The surface covered by the binder ran across the strands of an ArsR family transcriptional regulator from Methylococcaceae and onto the neighbouring loops and helices. The binder was a nanobody, numbered here sequentially along its chain, as is the target. All structures and binding effects below came from computation, and none was measured.

Target sequence: MTKQIDLAAEIRRLHLLKTLQVASGYRASADLLKMALQNMGDAAPTSVIKADLAWLEQLGLVSTTEHSGMTIALLRNEGVDVASGTSVVPGIARAQPE

Starting nanobody: EVQLVESGGGTVQPGGSLRLSCEVSGTTSDIYSYGWDRQAPGKQRELVATITVDGEIEYADSVKGRFAISRDKDKNTVYLEMNNLKPEDTAVYYCDVITEAALLYGEEPSWGQGTQVTVSS

Backbone model:
Amino acid sequence: MTKQIDLAAEIRRLHLLKTLQVASGYRASADLLKMALQNMGDAAPTSVIKADLAWLEQLGLVSTTEHSGMTIALLRNEGVDVASGTSVVPGIARAQPE
Amino acid sequence: EVQLVESGGGTVQPGGSLRLSCEVSGTTSDIYSYGWDRQAPGKQRELVATITVDGEIEYADSVKGRFAISRDKDKNTVYLEMNNLKPEDTAVYYCDVITEAALLYGEEPSWGQGTQVTVSS
Repeated sequence: MTKQIDLAAEIRRLHLLKTLQVASGYRASADLLKMALQNMGDAAPTSVIKADLAWLEQLGLVSTTEHSGMTIALLRNEGVDVASGTSVVPGIARAQPE
Repeated sequence: EVQLVESGGGTVQPGGSLRLSCEVSGTTSDIYSYGWDRQAPGKQRELVATITVDGEIEYADSVKGRFAISRDKDKNTVYLEMNNLKPEDTAVYYCDVITEAALLYGEEPSWGQGTQVTVSS
């Protein structure tokens, strides 16, 4: 049970980083990220998306700000390395090498 | 229609400097941030620098300490001051903007043609 939930979270976290990597300015709102994940078949509630962003921020892979009522995530340079598969971080699914 | 006009590119020797500018018009919602991307021949486009209207600035690791992004809020203009240029900085440089609408609903297309920066070795 817990391992399946952890694996789902690990995959979702990778999808968040990859979505940010292709976004303009490496930025997206939490709402846009939720829609993007839904389109990838990895739908999750807003609260889960925001919890994942907070988790990623604690590791220095993203940062978040509040603007006009939006939570905006920024992919940091360390997060680019994880999204591309250059770095591997426990708790995030491993990106396939390009 | 969003219009982005980049200028200031050129050819310089290693160690040289250039200052890029980009004038933005035609936005239908408030601008949240400006950015510079670059693309070298045969390589993927990469983010170089961003600046938000709240003053938050980020740089790619490869340009930290050499490049400086700034903006003129009165003119919707963003600048990239590039110092100590290296051959690996050779690329077409594009500016972009993120509007508040783009943050909520998705990215709007870029209309700029870019400006060439060449650092001859």

At the outset, the binder's CDR3 lay against target S24, R27, S29 and the stretch from H67 to I72, which Y32 of CDR1 also touched. CDR2 and the framework met target G25 to R27, L74, R76 and N77.

The first replacement was L to P at position 103, in CDR3, and it brought a large predicted loss of affinity. L103 had packed against target M70 and I72 and hydrogen-bonded through its backbone to S29, whereas the variant could not be placed reliably. Proline lacks an amide hydrogen and restricts the backbone, which probably suited it poorly to lying beside a target strand.

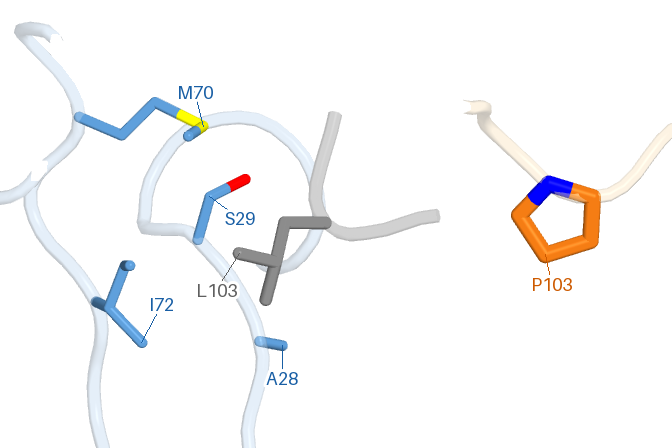
L to P at position 103, overlaid on the earlier pose, with the old side chain gray, the new one orange and target A28, S29, M70 and I72 blue. In every panel, a dashed line is a polar contact in that particular model; the discussion ignores those that don't recur across predictions.

The variant with D to N at position 96, in CDR3, was expected to bind about as well as the running best. D96 had only grazed target S24 and G25, and asparagine made no lasting contact. The charge seemed dispensable, and the starting design stayed.

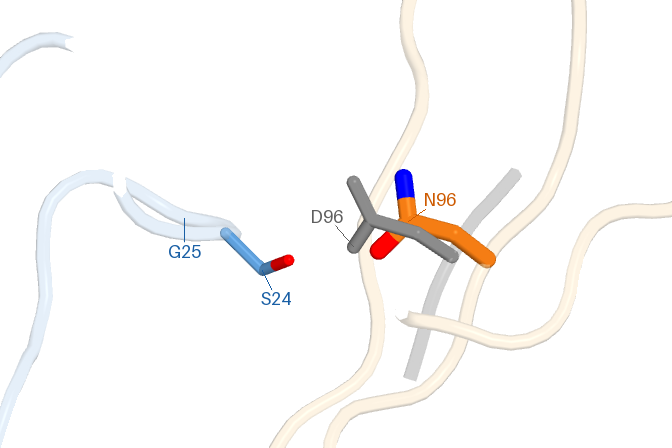
D to N at position 96, near target S24 and G25.

With E to L at position 58 and Y to V at position 59, both in CDR2, the modelled grip was tighter. E58 had rested on target L74 and formed a salt bridge with R76; leucine only brushed Y26, L74, L75 and N77. Position 59 kept its backbone hydrogen bond to N77. Elsewhere, binder Y32 gained packing against target R27 and binder E56 a salt bridge to it, which may have outweighed the lost ion pair. Both replacements were carried forward.

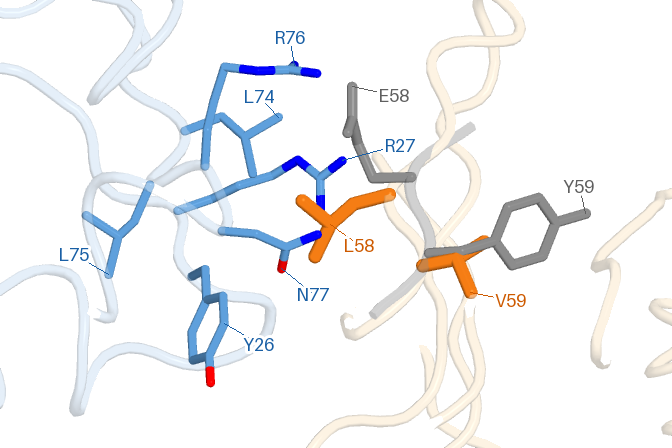
E to L at position 58 and Y to V at position 59, with target Y26, R27 and L74 to N77.

The binder carrying Y to F at position 32 showed a predicted loss of affinity against the running best. Either ring lay against target R27, H67 and I72, but binder E56 lost its salt bridge to R27. Removing the hydroxyl may have disturbed that arrangement indirectly, and tyrosine stayed.

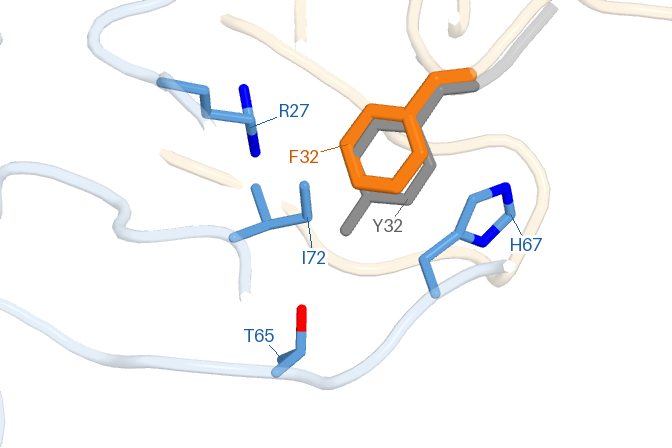
Y to F at position 32, with target R27, T65, H67 and I72.

The variant combining T to N at position 52, in CDR2, with L to P at position 103 was expected to bind far less avidly. No dependable pose emerged. T52 had hardly reached target R27, while L103 had contacted R27, A28, M70 and I72 and paired backbone to backbone with S29. Given its earlier effect alone, proline was the likelier cause.

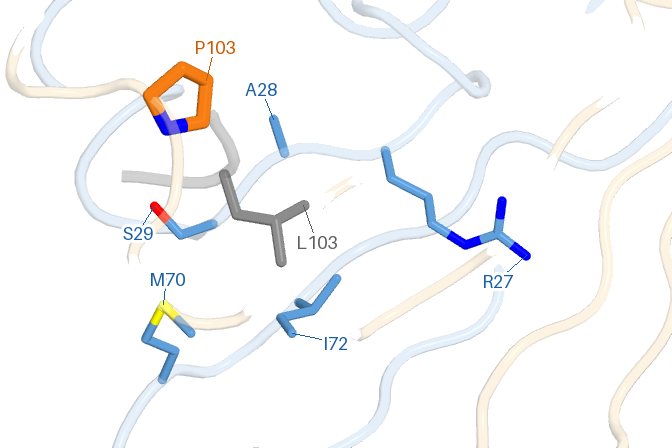
L to P at position 103, overlaid on the earlier pose, with target R27 to S29, M70 and I72.

After L to M at position 104 and Y to F at position 105, in CDR3, the computed grip was tighter than before. Methionine touched target M70 more lightly than leucine had, and either ring at 105 only skimmed L32. Binder L58 now settled against target L74, a plausible hydrophobic benefit, though the local contacts did not explain the gain. This became the running best.

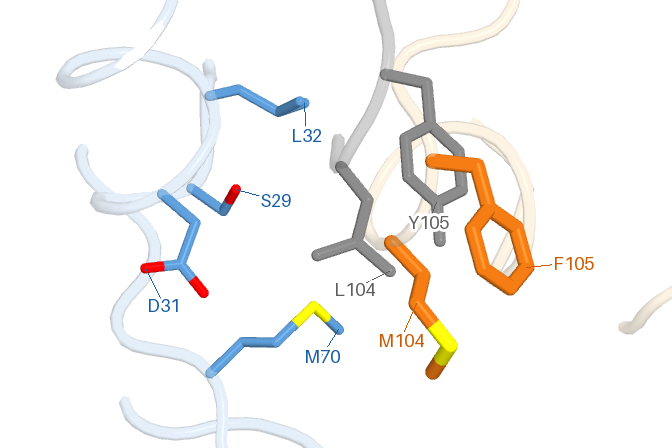
L to M at position 104 and Y to F at position 105, with target S29, D31, L32 and M70.

Together, E to Y at position 56, in CDR2, and L to V at position 103 gave a large predicted loss of affinity. E56 had lain loosely near target R27, S63, T65 and L74, and L103 had engaged S29, M70 and I72. The variant had no trustworthy pose. A bulky ring replacing an acid near the arginine, or a shorter side chain at 103, could have been responsible.

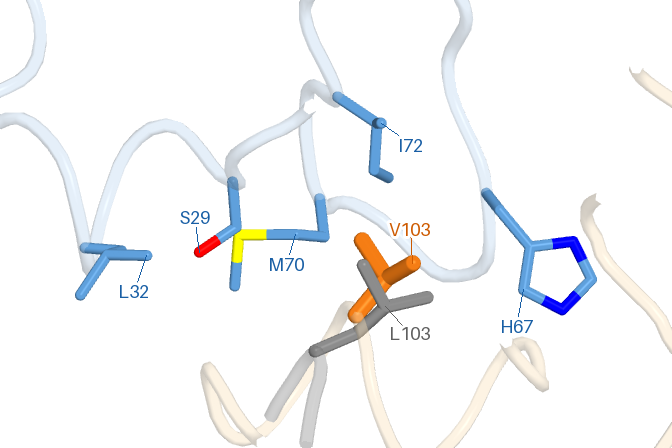
L to V at position 103, with target S29, L32, H67, M70 and I72.

The variant with Y to T at position 32 and D to Y at position 96 was expected to bind much less avidly. It too could not be placed with confidence. Threonine was probably too small to span target R27, H67 and I72 as the ring had, while tyrosine at 96 may have crowded S24 and G25.

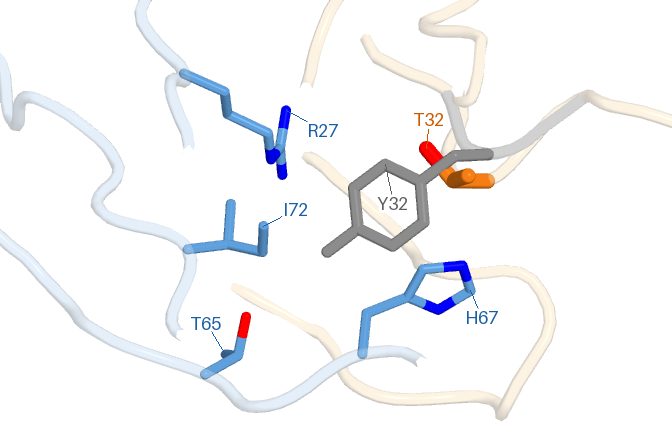
Y to T at position 32, with target R27, T65, H67 and I72.

With I to V at position 98, in CDR3, the modelled grip tightened. Isoleucine had packed against target S24 and R27; valine met G25 and R27, and the pose shifted. Binder S33 gained packing on R27, while binder L47 left G25 for L74 and made a backbone hydrogen bond to N77, which binder V59 and D61 released. The smaller side chain apparently let the nanobody seat differently, and it was kept.

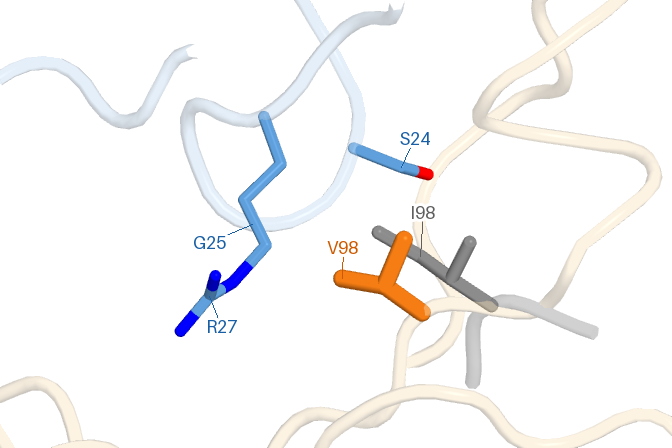
I to V at position 98, with target S24, G25 and R27.

The binder carrying S to A at position 33, T to I at position 50 and F to Y at position 105 showed a large predicted loss of affinity. No reliable pose was found. S33 in CDR1 and T50 in CDR2 had both hydrogen-bonded to target R27, whereas F105 was peripheral. Depriving the arginine of these hydroxyl partners was the likeliest explanation.

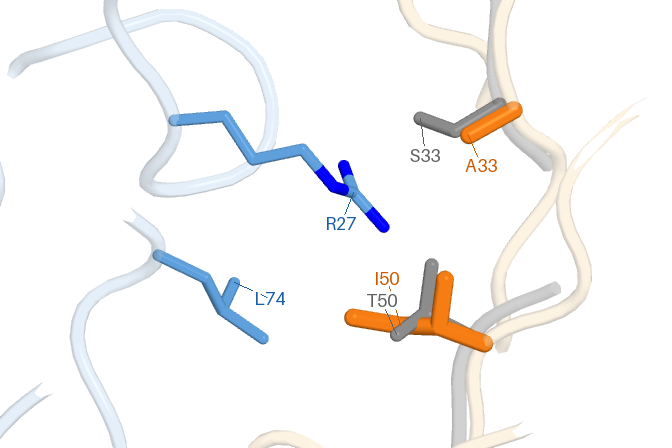
S to A at position 33 and T to I at position 50, with target R27 and L74.

The variant with M to L at position 104 was expected to bind much as the running best did. Both side chains rested on target M70, which seemed to accept either hydrophobic partner. Methionine stayed.

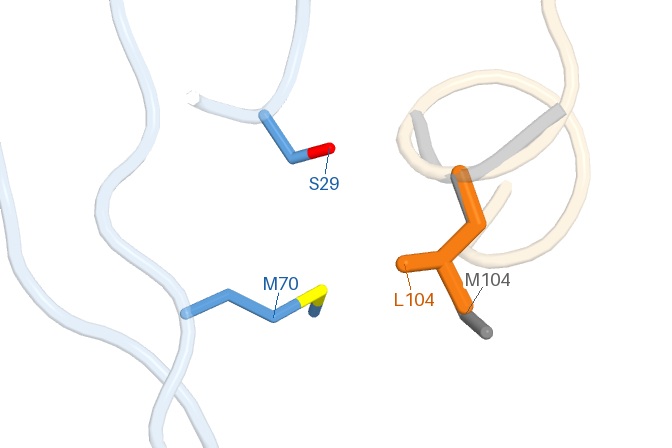
M to L at position 104, with target S29 and M70.

With Y to F at position 32 and M to L at position 104, the computed grip was essentially no tighter or looser. Position 32 still covered target R27, H67 and I72, and position 104 still met M70. The hydroxyl's removal appeared tolerable in this background, but the running best did not change.

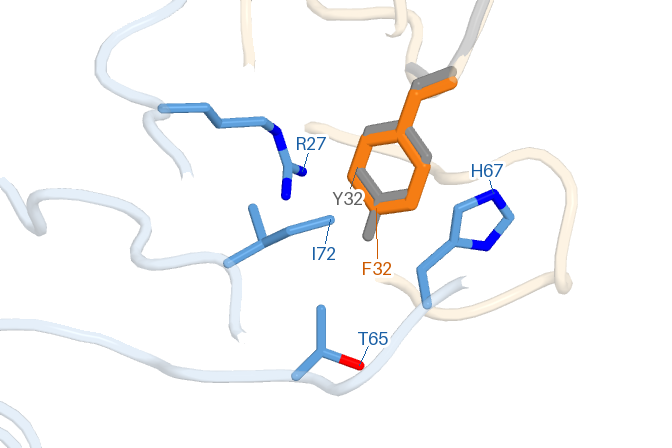
Y to F at position 32, with target R27, T65, H67 and I72.

Pairing T to M at position 50 with L to V at position 103 produced a large predicted loss of affinity. Valine preserved leucine's packing and hydrogen bonds to target S29, but methionine merely lay against R27, where threonine had hydrogen-bonded. Binder L47 lost target Y26 and binder V98 lost G25. A new salt bridge from binder D96 to R27 and packing of binder E100 on H67 did not compensate. The contacts pointed toward position 50, without clearing valine.

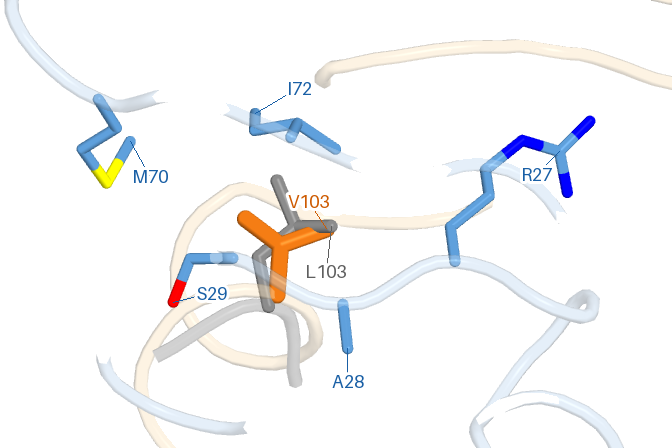
L to V at position 103, with target R27 to S29, M70 and I72.

The variant with T to Y at position 50 and G to A at position 106, in CDR3, was expected to bind far less avidly. Tyrosine lay against target R27 and L74 without threonine's hydrogen bond, and packing was lost between binder S33 and R27 and between binder L47 and Y26. Position 106 remained at the fringe of target L32. Again, position 50 seemed to need something small and polar.

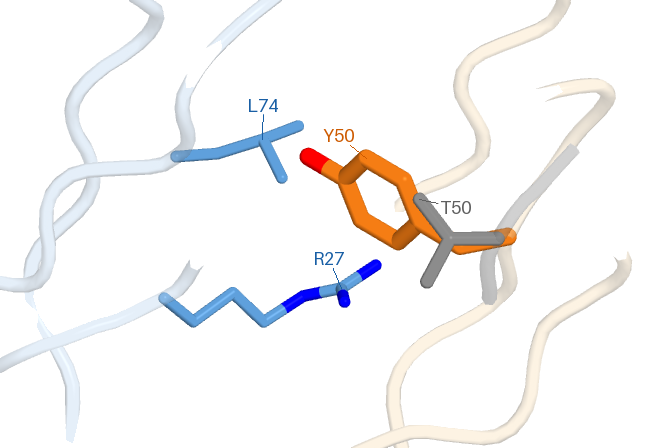
T to Y at position 50, with target R27 and L74.

With Y to F at position 32, V to Y at position 59 and F to Y at position 105, the modelled grip was tighter. F32 kept the packing on target R27, H67 and I72, position 59 had no stable contact either way, and position 105 still grazed L32. These contacts left the gain unexplained. All three were carried forward, restoring the original tyrosines at 59 and 105.

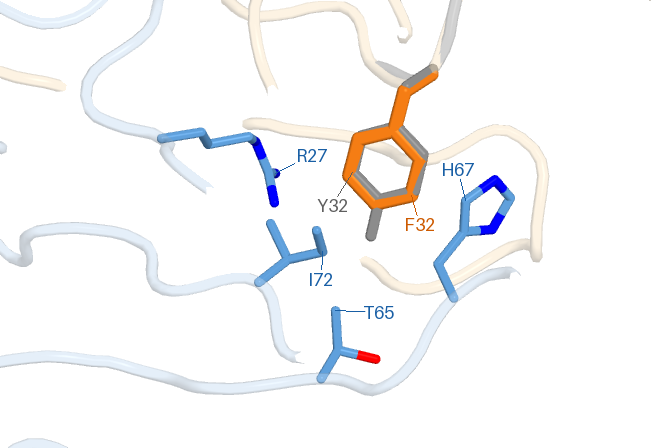
Y to F at position 32, with target R27, T65, H67 and I72.

The binder carrying S to P at position 33 and D to P at position 96 showed a large predicted loss of affinity. It had no credible pose. S33 had packed against and hydrogen-bonded to target R27, while D96 had scarcely touched G25. Besides removing the serine hydroxyl, the prolines may have distorted the backbone supporting the loops.

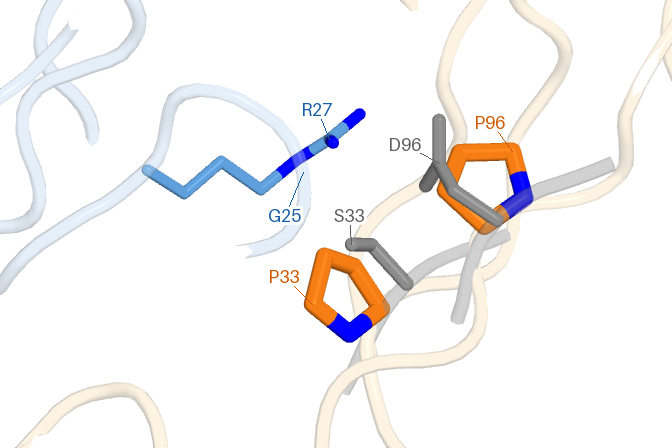
S to P at position 33 and D to P at position 96, with target G25 and R27.

The variant with Y to L at position 105 was expected to bind about as avidly as the running best. Both residues only brushed target L32, so a ring seemed unnecessary there. Tyrosine stayed.

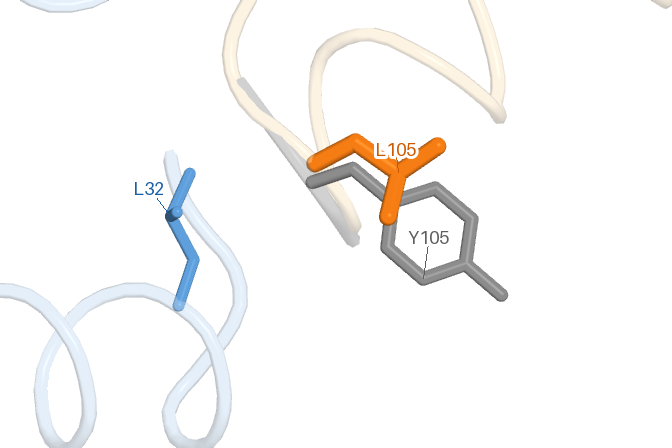
Y to L at position 105, near target L32.

The best design overall was the one formed by the joint replacements at 32, 59 and 105. It differed from the start by F32, L58, V98 and M104, and was predicted to bind far better, with a confidently modelled interface.

Final nanobody: EVQLVESGGGTVQPGGSLRLSCEVSGTTSDIFSYGWDRQAPGKQRELVATITVDGEILYADSVKGRFAISRDKDKNTVYLEMNNLKPEDTAVYYCDVVTEAALMYGEEPSWGQGTQVTVSS

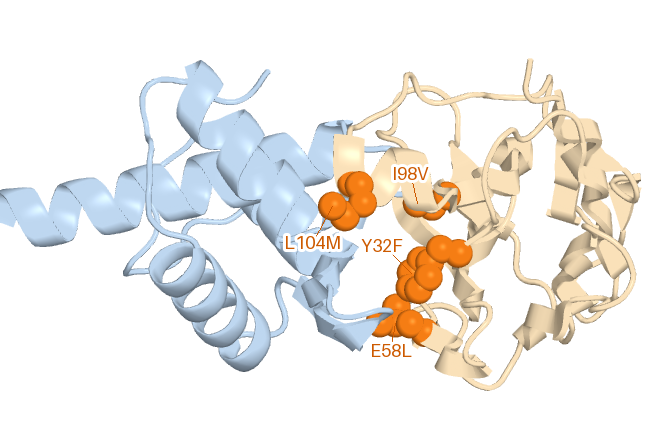
The final complex, with the target pale blue, the binder pale orange and side chains that differ from the start as orange spheres.

The predictions favored a binder built around target R27, with small hydroxyl side chains at binder 33 and 50 to hydrogen-bond to it and valine at 98 beside it. They favored an aromatic ring at 32 across target R27, H67 and I72, and leucine at 103, its backbone paired with S29. Binder L47 and L58 covered target L74, and either leucine or methionine at 104 suited M70. In the final model, binder D54 and E100 also hydrogen-bonded to target H67 and binder E56 to T65, although binder D61 sat near the like-charged target E78. Position 105 tolerated several large side chains. The clearest thing to avoid was proline at 103. Bulkier or nonpolar residues at 50, loss of the serine at 33 or the ring at 32, and valine at 103 were also disfavored, though each was seen only alongside other replacements.